An arginine sits in the loop just past the end of a β-strand in this target, a META domain-containing protein from Methylotenera. That arginine, the strand and a neighbouring helical face make up most of the site for a 66-residue minibinder.

Target sequence: MLTPKTTYLAMLPFLILCACAKPNTAAPVAMQNTLSLTQLTNKTWQVEDINQRGIIDNAHVTLMFGDDNRISGKSGCNNYSGSYTLTGNKLAVIPPMISTRMMCPPALMQLENEYIAILSTAEKVELSAMGALIMTSQNGKTITFMTNDAVKAEVEK

Starting binder: DDNDDFIIIIYYGIDGIVIIKGKTLEEVLEKFKELQKFYEPTSPPFIFEKDGKYYLVYRFKIKENQ

Co-folded model of the target and the binder:
């Protein structure tokens, strides 16, 4: 029973059976209950989508996870910082979050409010097979992030 | 200490505190008016002067989408 090679090997055919040639052929590894902090840290996560509506052009909304329980980034035209905890895939942003505010175009200020409202009420995060970070708030709203490296590589082509 | 005006937002979830610092009372009141479009006041503003600068502080709730 605790011989993972025997039981685990028996489960491998089941994994393959489940994942035949689909875009989500990633094994049941995507079913793990935990995200490692190292998967999130040392990266700049750029917002690509809020609640399946995209974001306005030239907006730079970012999130960085520190290994010191700090988050930071740009929320539009301003910087923000706060604290977080991650337990498995359960993300909590711990009050307070602090932002400096410069007056900027109304569309960017509106984007910032939408982003902060979702981030402040975050409930969980997941990594997709394509490397996107998907954050879900308590009321089911989402933010999709990509890493700077992935964005940079796409531009450099 | 010149040109160190600011607006600071402290978020406790979707609620929080707005702090405005400016050179004149008129300036902080103007910013309060503009920010109400995005940060719905849930308390009267508290205004005070310190070291020749004006401060306006109020509690807010993030306005819903739209």

Every structure and outcome here reflects how a prediction model sees the interface, and none was measured in a lab.

The binder's first strand pairs with the target, its Ile7, Ile9 and Tyr11 making backbone hydrogen bonds to target Arg101, Ser99 and Met97 respectively. Binder Tyr39 also reaches Arg101, while binder Ile14, Phe38 and Ile62 rest on the helical face. Each mutant is made from, and compared with, the best design so far, which I call the parent sequence.

The first mutant, Ile7Lys + Asn65Ser, comes out far behind in the prediction. Binder Ile7 lies against target Arg101, whereas Asn65, in the binder's tail, only grazes the target. The model cannot place the mutant reliably. I suspect repulsion between the new lysine and the arginine, though the two replacements are not separated.

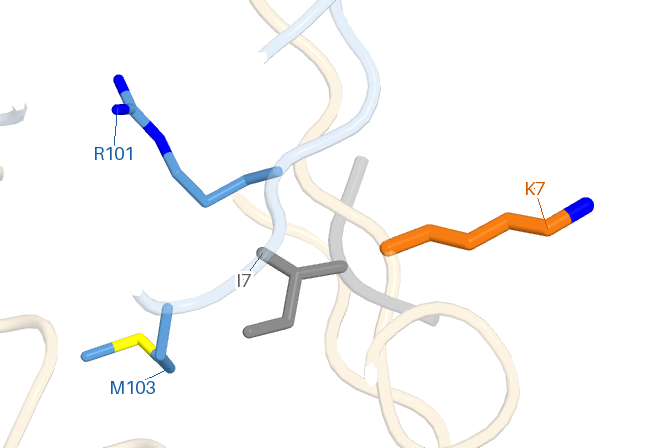
Ile7Lys laid onto the parent's pose near target Arg101 and Met103, with the old side chain gray, the new one orange and target residues blue. Dashes in these pictures mark polar contacts in a single prediction; the text counts only contacts that most of the models share.

Asp5Met + Tyr11Thr + Phe38Tyr is much less likely to bind, by the model. Binder Asp5 has no steady contact, but Tyr11 covers target Met97 and Ile116, and Phe38 sits against target Pro106, Met109 and Gln110. Threonine gives up a broad ring, and tyrosine brings a hydroxyl to a largely nonpolar patch. Either could explain why no convincing complex emerges.

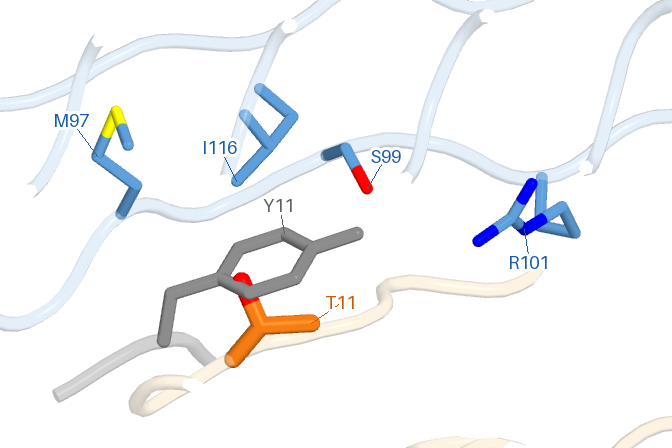
Tyr11Thr with target Met97, Ser99, Arg101 and Ile116.

With Ile14Ala + Phe38Leu, the design falls behind in the prediction. Both replacements shrink side chains on the target's helical face, where the binder's loop residue Ile14 meets target Ala117. The docking becomes uncertain, plausibly because less hydrophobic surface is buried.

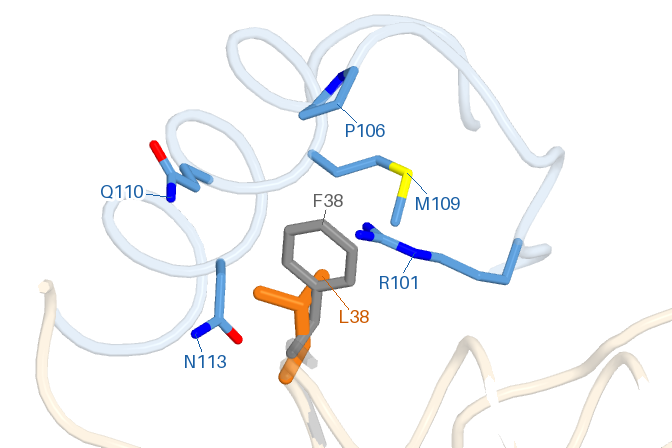
Phe38Leu with target Pro106, Met109, Gln110 and Asn113.

Glu34Asn + Tyr39Phe comes out about level with the parent sequence, which stays. The binder's helix loses only a glancing contact between Glu34 and target Met103. Phe39 still leans on target Arg101 but lacks tyrosine's hydrogen bond to it, which suggests that this bond contributes little.

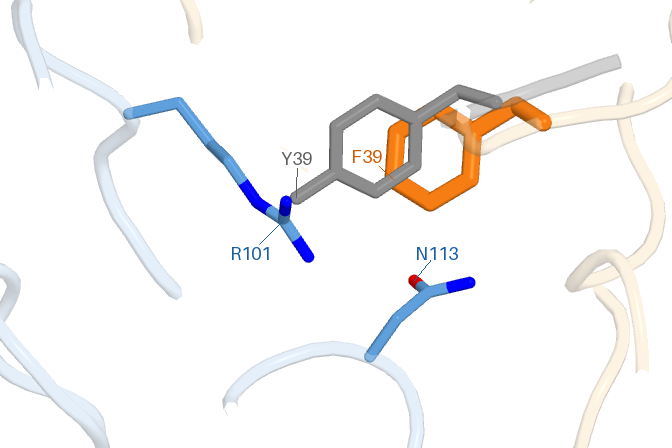
Tyr39Phe beside target Arg101 and Asn113.

The prediction puts Ile9His + Tyr12Trp + Asn65Ser far behind. In the binder's pairing strand, Ile9 lies against target Arg101 and Tyr12 against target Pro95 and Pro96. Histidine is more polar than isoleucine and a poorer strand former, and tryptophan may be too bulky, but without a reliable pose I cannot choose between these explanations.

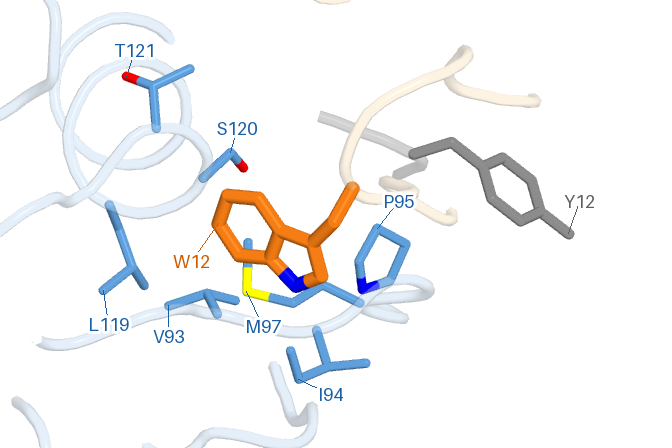
Tyr12Trp laid onto the parent's pose, with target Pro95, Met97 and Ser120.

Ile7Val + Tyr11Trp is about as likely to bind as the parent sequence, by the model, and is not kept. Both positions hold their backbone bonds and packing partners. Trp11 adds a hydrogen bond to target Ser99, and binder Tyr39 picks up target Asn113, while binder Ile62 loses target Ala117. The strand apparently accepts a smaller branched residue at 7 and a larger ring at 11.

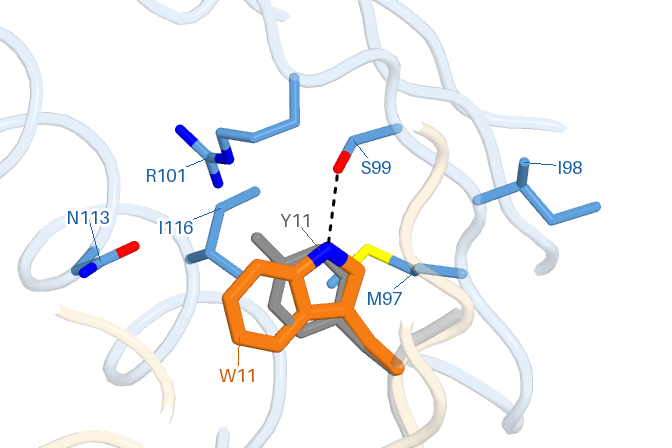
Tyr11Trp with target Met97, Ser99, Asn113 and Ile116.

Tyr11Trp + Gly13Asn + Asn65Glu comes out behind in the prediction, with no dependable placement. Since the tryptophan is tolerated alongside Val7, suspicion falls on the other replacements. Binder Gly13 makes a backbone hydrogen bond to target Ser120, and its loop may need glycine's flexibility or small size.

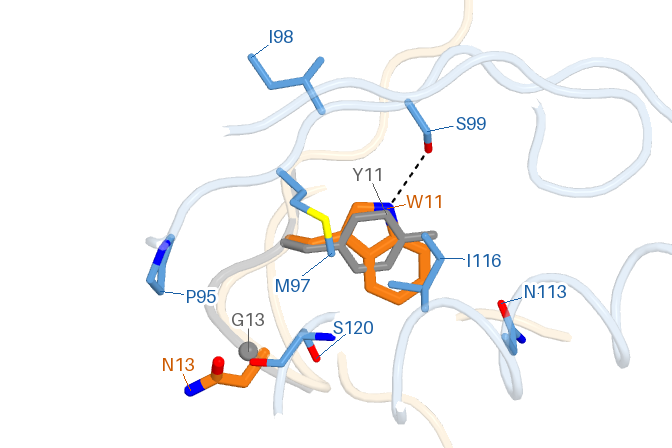
Tyr11Trp + Gly13Asn with target Met97, Ile116 and Ser120.

Ile10Leu + Tyr58Phe comes out ahead in the prediction and becomes the parent sequence. In the pairing strand, Ile10 touches target Pro96 and Ile98, whereas Leu10 keeps only Ile98. Binder position 58 has no steady target contact either way. Leucine may fit better, or phenylalanine may suit the binder's own fold, but the contacts do not explain the gain.

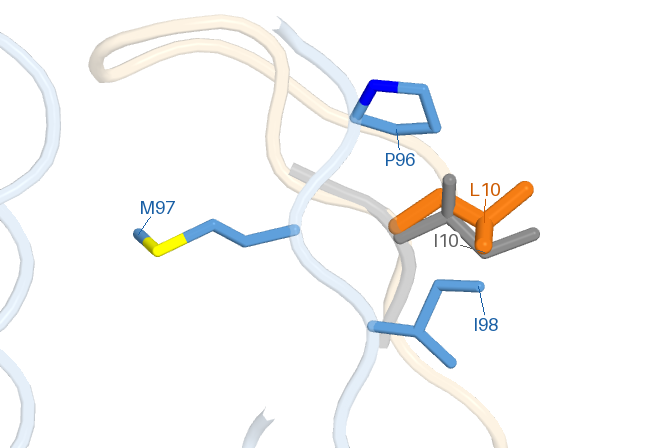
Ile10Leu with target Pro96, Met97 and Ile98.

By the model, Ile9Ser + Tyr12Lys + Asn65Ser is far less likely to bind. Serine removes most of the side chain that meets target Arg101, and lysine puts a flexible, charged group where a ring lay on the target's prolines. Losing those nonpolar surfaces is a plausible reason the binder finds no settled position.

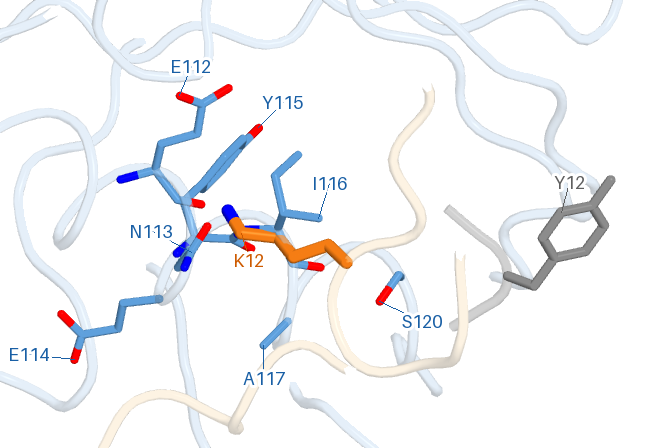
Tyr12Lys laid onto the parent's pose, with target Asn113, Ile116, Ala117 and Ser120.

Ile8Leu + Tyr12Phe leaves the prediction essentially unchanged and is not carried forward. Binder position 8 only brushes the target strand with either side chain. Phe12 rests on target Pro95 and Pro96 just as tyrosine does, so the ring seems sufficient without its hydroxyl.

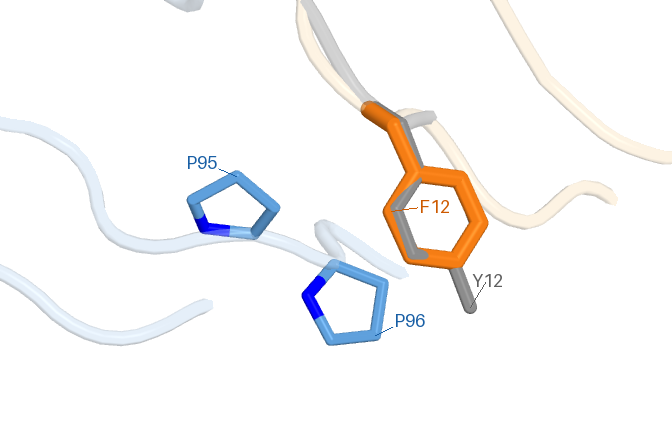
Tyr12Phe beside target Pro95 and Pro96.

Ile8Thr + Tyr11Val + Ile14Met lands far behind in the prediction, and its pose is unresolved. Valine suits a strand but probably cannot span target Met97 and Ile116 as the ring does. A more polar residue at binder position 8, or a longer one facing target Ala117, could also contribute.

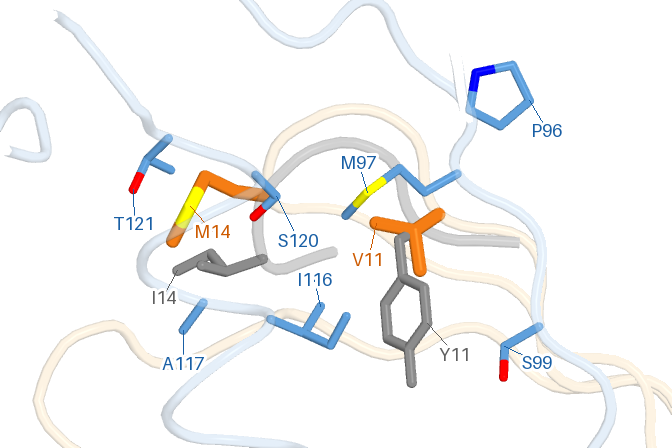
Tyr11Val + Ile14Met laid onto the parent's pose, with target Met97, Ile116 and Ala117.

The model finds Ile9Tyr + Tyr11Leu much less likely to bind and cannot dock it with confidence. Tyrosine at 9 may crowd target Arg101, while leucine at 11 offers target Met97 and Ile116 no flat face. Hydrophobicity alone seems insufficient for this pair of positions.

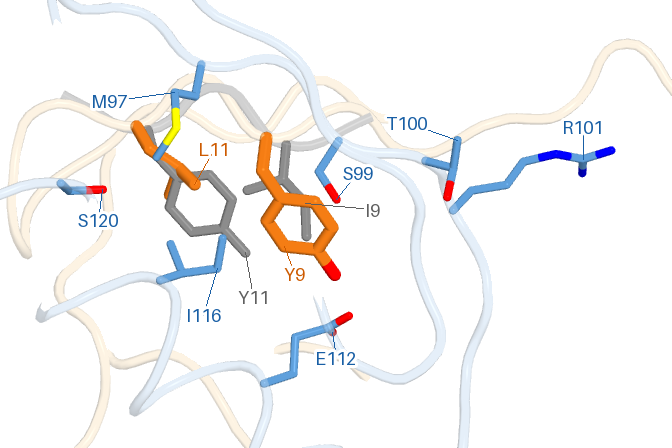
Ile9Tyr + Tyr11Leu with target Met97, Ser99, Arg101 and Ile116.

Lys37Glu + Tyr39Glu comes out far ahead in the prediction, and both replacements are kept. Where binder Tyr39 offered target Arg101 a ring and a neutral hydrogen bond, Glu39 forms a salt bridge. Binder Phe38 also gains contact with target Met103. The charge pair is the likeliest cause, although Glu37, in the binder's helix and without a steady contact, may help by making this region more negative.

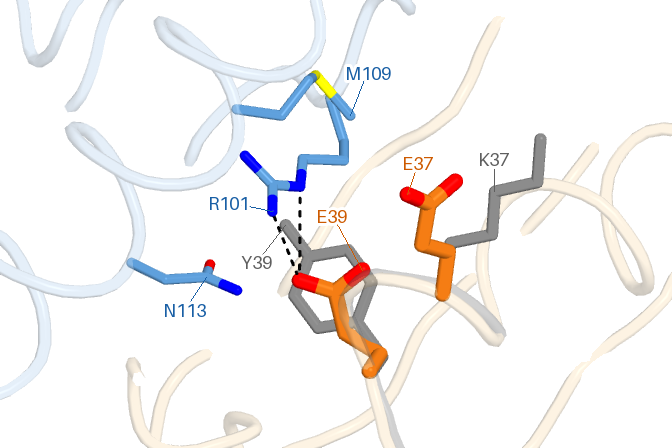
Lys37Glu + Tyr39Glu with target Arg101, Met109 and Asn113.

Leu25Lys + Arg59Glu + Phe60Met is more likely to bind, by the model, and takes over as the parent sequence. Position 25 is in the binder's helix, and 59 and 60 are in its fifth strand. None steadily touches the target before or after, so the contacts offer no explanation, and the effect is presumably indirect.

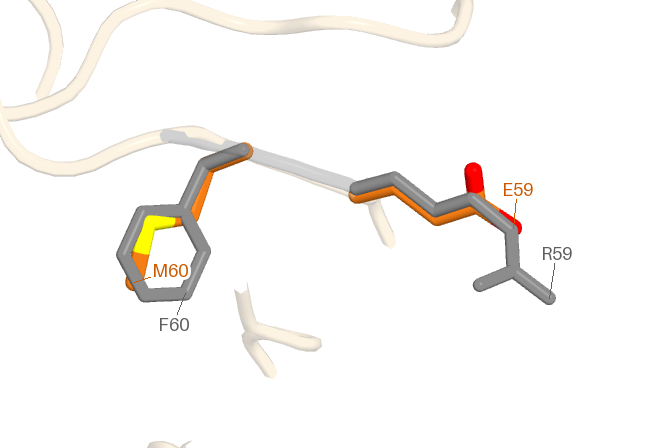
Arg59Glu + Phe60Met, with no target residue near enough to draw.

With Asp5Lys + Asp15Tyr, the design drops far behind in the prediction and loses its defined pose. Neither aspartate, one in a loop and one in the binder's second strand, has a steady target partner. Overall charge or local folding might be responsible, but the contacts cannot tell us.

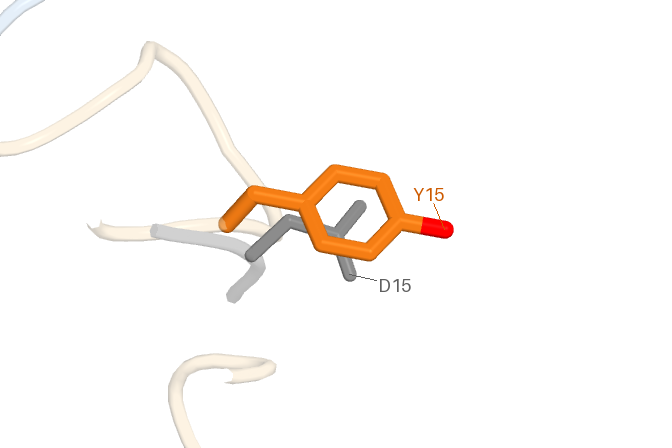
Asp15Tyr laid onto the parent's pose, with no target residue close enough to show.

Phe6Tyr + Leu29Glu + Tyr54Trp roughly ties with the parent sequence in the prediction and is set aside. These binder positions, in the first strand, helix and fifth strand, make no lasting contact with the target, which may be why they tolerate the change.

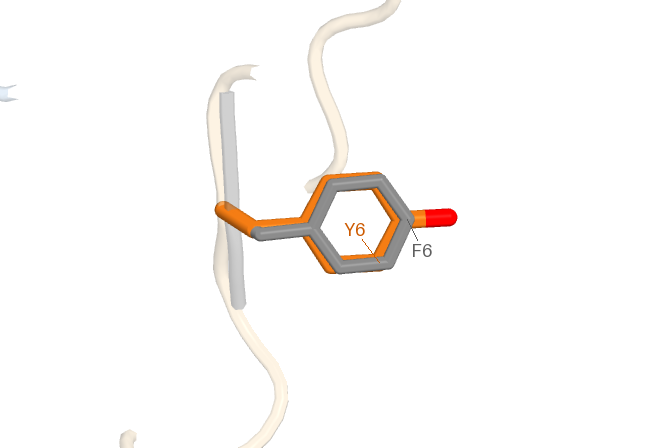
Phe6Tyr, with no target residue in drawing range.

Ile8Val + Lys63Leu + Glu64Arg is far less likely to bind, by the model. In the current parent sequence, the binder's loop residue Glu64 forms a salt bridge with target Lys141, and arginine puts a like charge there instead. That reversal is my leading suspect. However, binder position 8 also shifts from target Ile98 to Ser99, and binder Phe38 loses its backbone hydrogen bond to target Asn113. Position 63 only skims Asn113 in both designs.

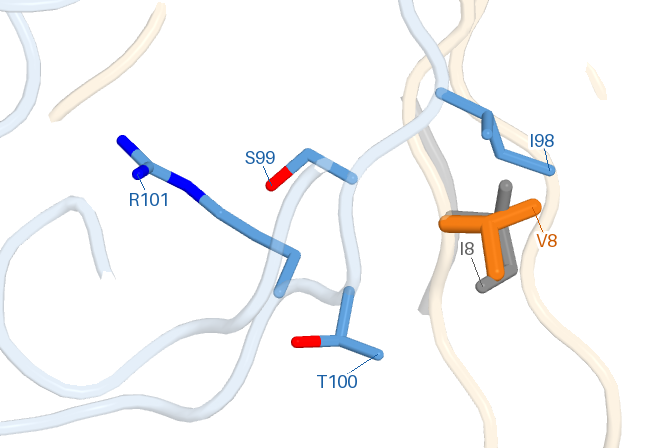
Ile8Val with target Ile98, Ser99, Thr100 and Arg101.

For Phe6Tyr + Phe46Val the prediction is about even, and the parent sequence stands. Neither position engages the target steadily. The hydroxyl at 6 again seems harmless, as does the smaller side chain in the binder's fourth strand.

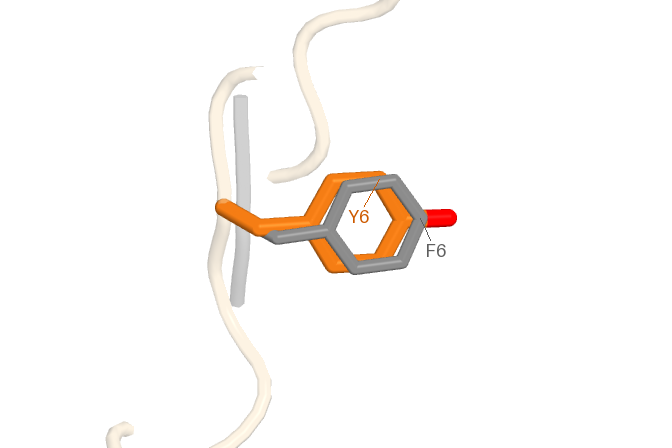
Phe6Tyr in this mutant, with no target residue close enough to appear.

Ile9Gln + Glu37Val comes out far behind in the prediction, with no trustworthy pose. Glutamine replaces the branched, nonpolar side chain beside target Arg101, and valine removes a charge that only grazes target Pro106. Every mutant that replaces binder Ile9 fares badly, which points to that position, though it is never changed alone.

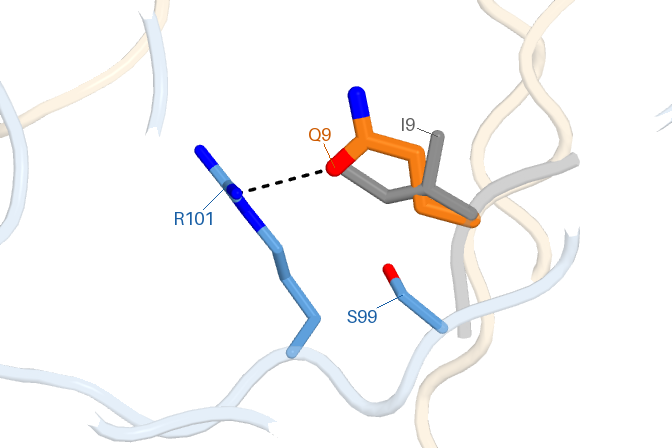
Ile9Gln with target Ser99 and Arg101.

The best design overall carries Ile10Leu + Leu25Lys + Lys37Glu + Tyr39Glu + Tyr58Phe + Arg59Glu + Phe60Met. It comes out far ahead of the starting binder in the prediction, with a confidently modelled interface.

Final binder: DDNDDFIIILYYGIDGIVIIKGKTKEEVLEKFKELQEFEEPTSPPFIFEKDGKYYLVFEMKIKENQ

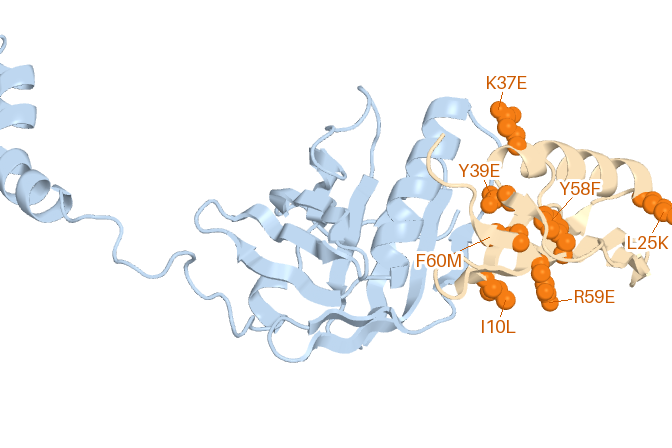
The final complex, with the target pale blue, the binder pale orange and side chains that differ from the start as orange spheres.

Against this target, the predictions favor a binder strand whose positions 7, 9 and 11 pair with the backbone of target Arg101, Ser99 and Met97. The preferred side chains are isoleucine or valine at 7, isoleucine at 9, a large aromatic at 11 over target Met97 and Ile116, and tyrosine or phenylalanine at 12 on the target's prolines. Leucine at 10 sits well against target Ile98. On the helical face, the favored designs keep binder Gly13 by target Ser120, Ile14 and Ile62 by target Ala117, and Phe38 among target Met103, Pro106, Met109 and Gln110.

The predictions also favor glutamates at binder positions 39 and 64, opposite target Arg101 and Lys141. They disfavor mutants that put positive charge beside those basic residues, lose the ring at 11, replace Ile9 or Phe38, or remove both Asp5 and Asp15. Because every mutant combines replacements, each preference at a single position remains an inference.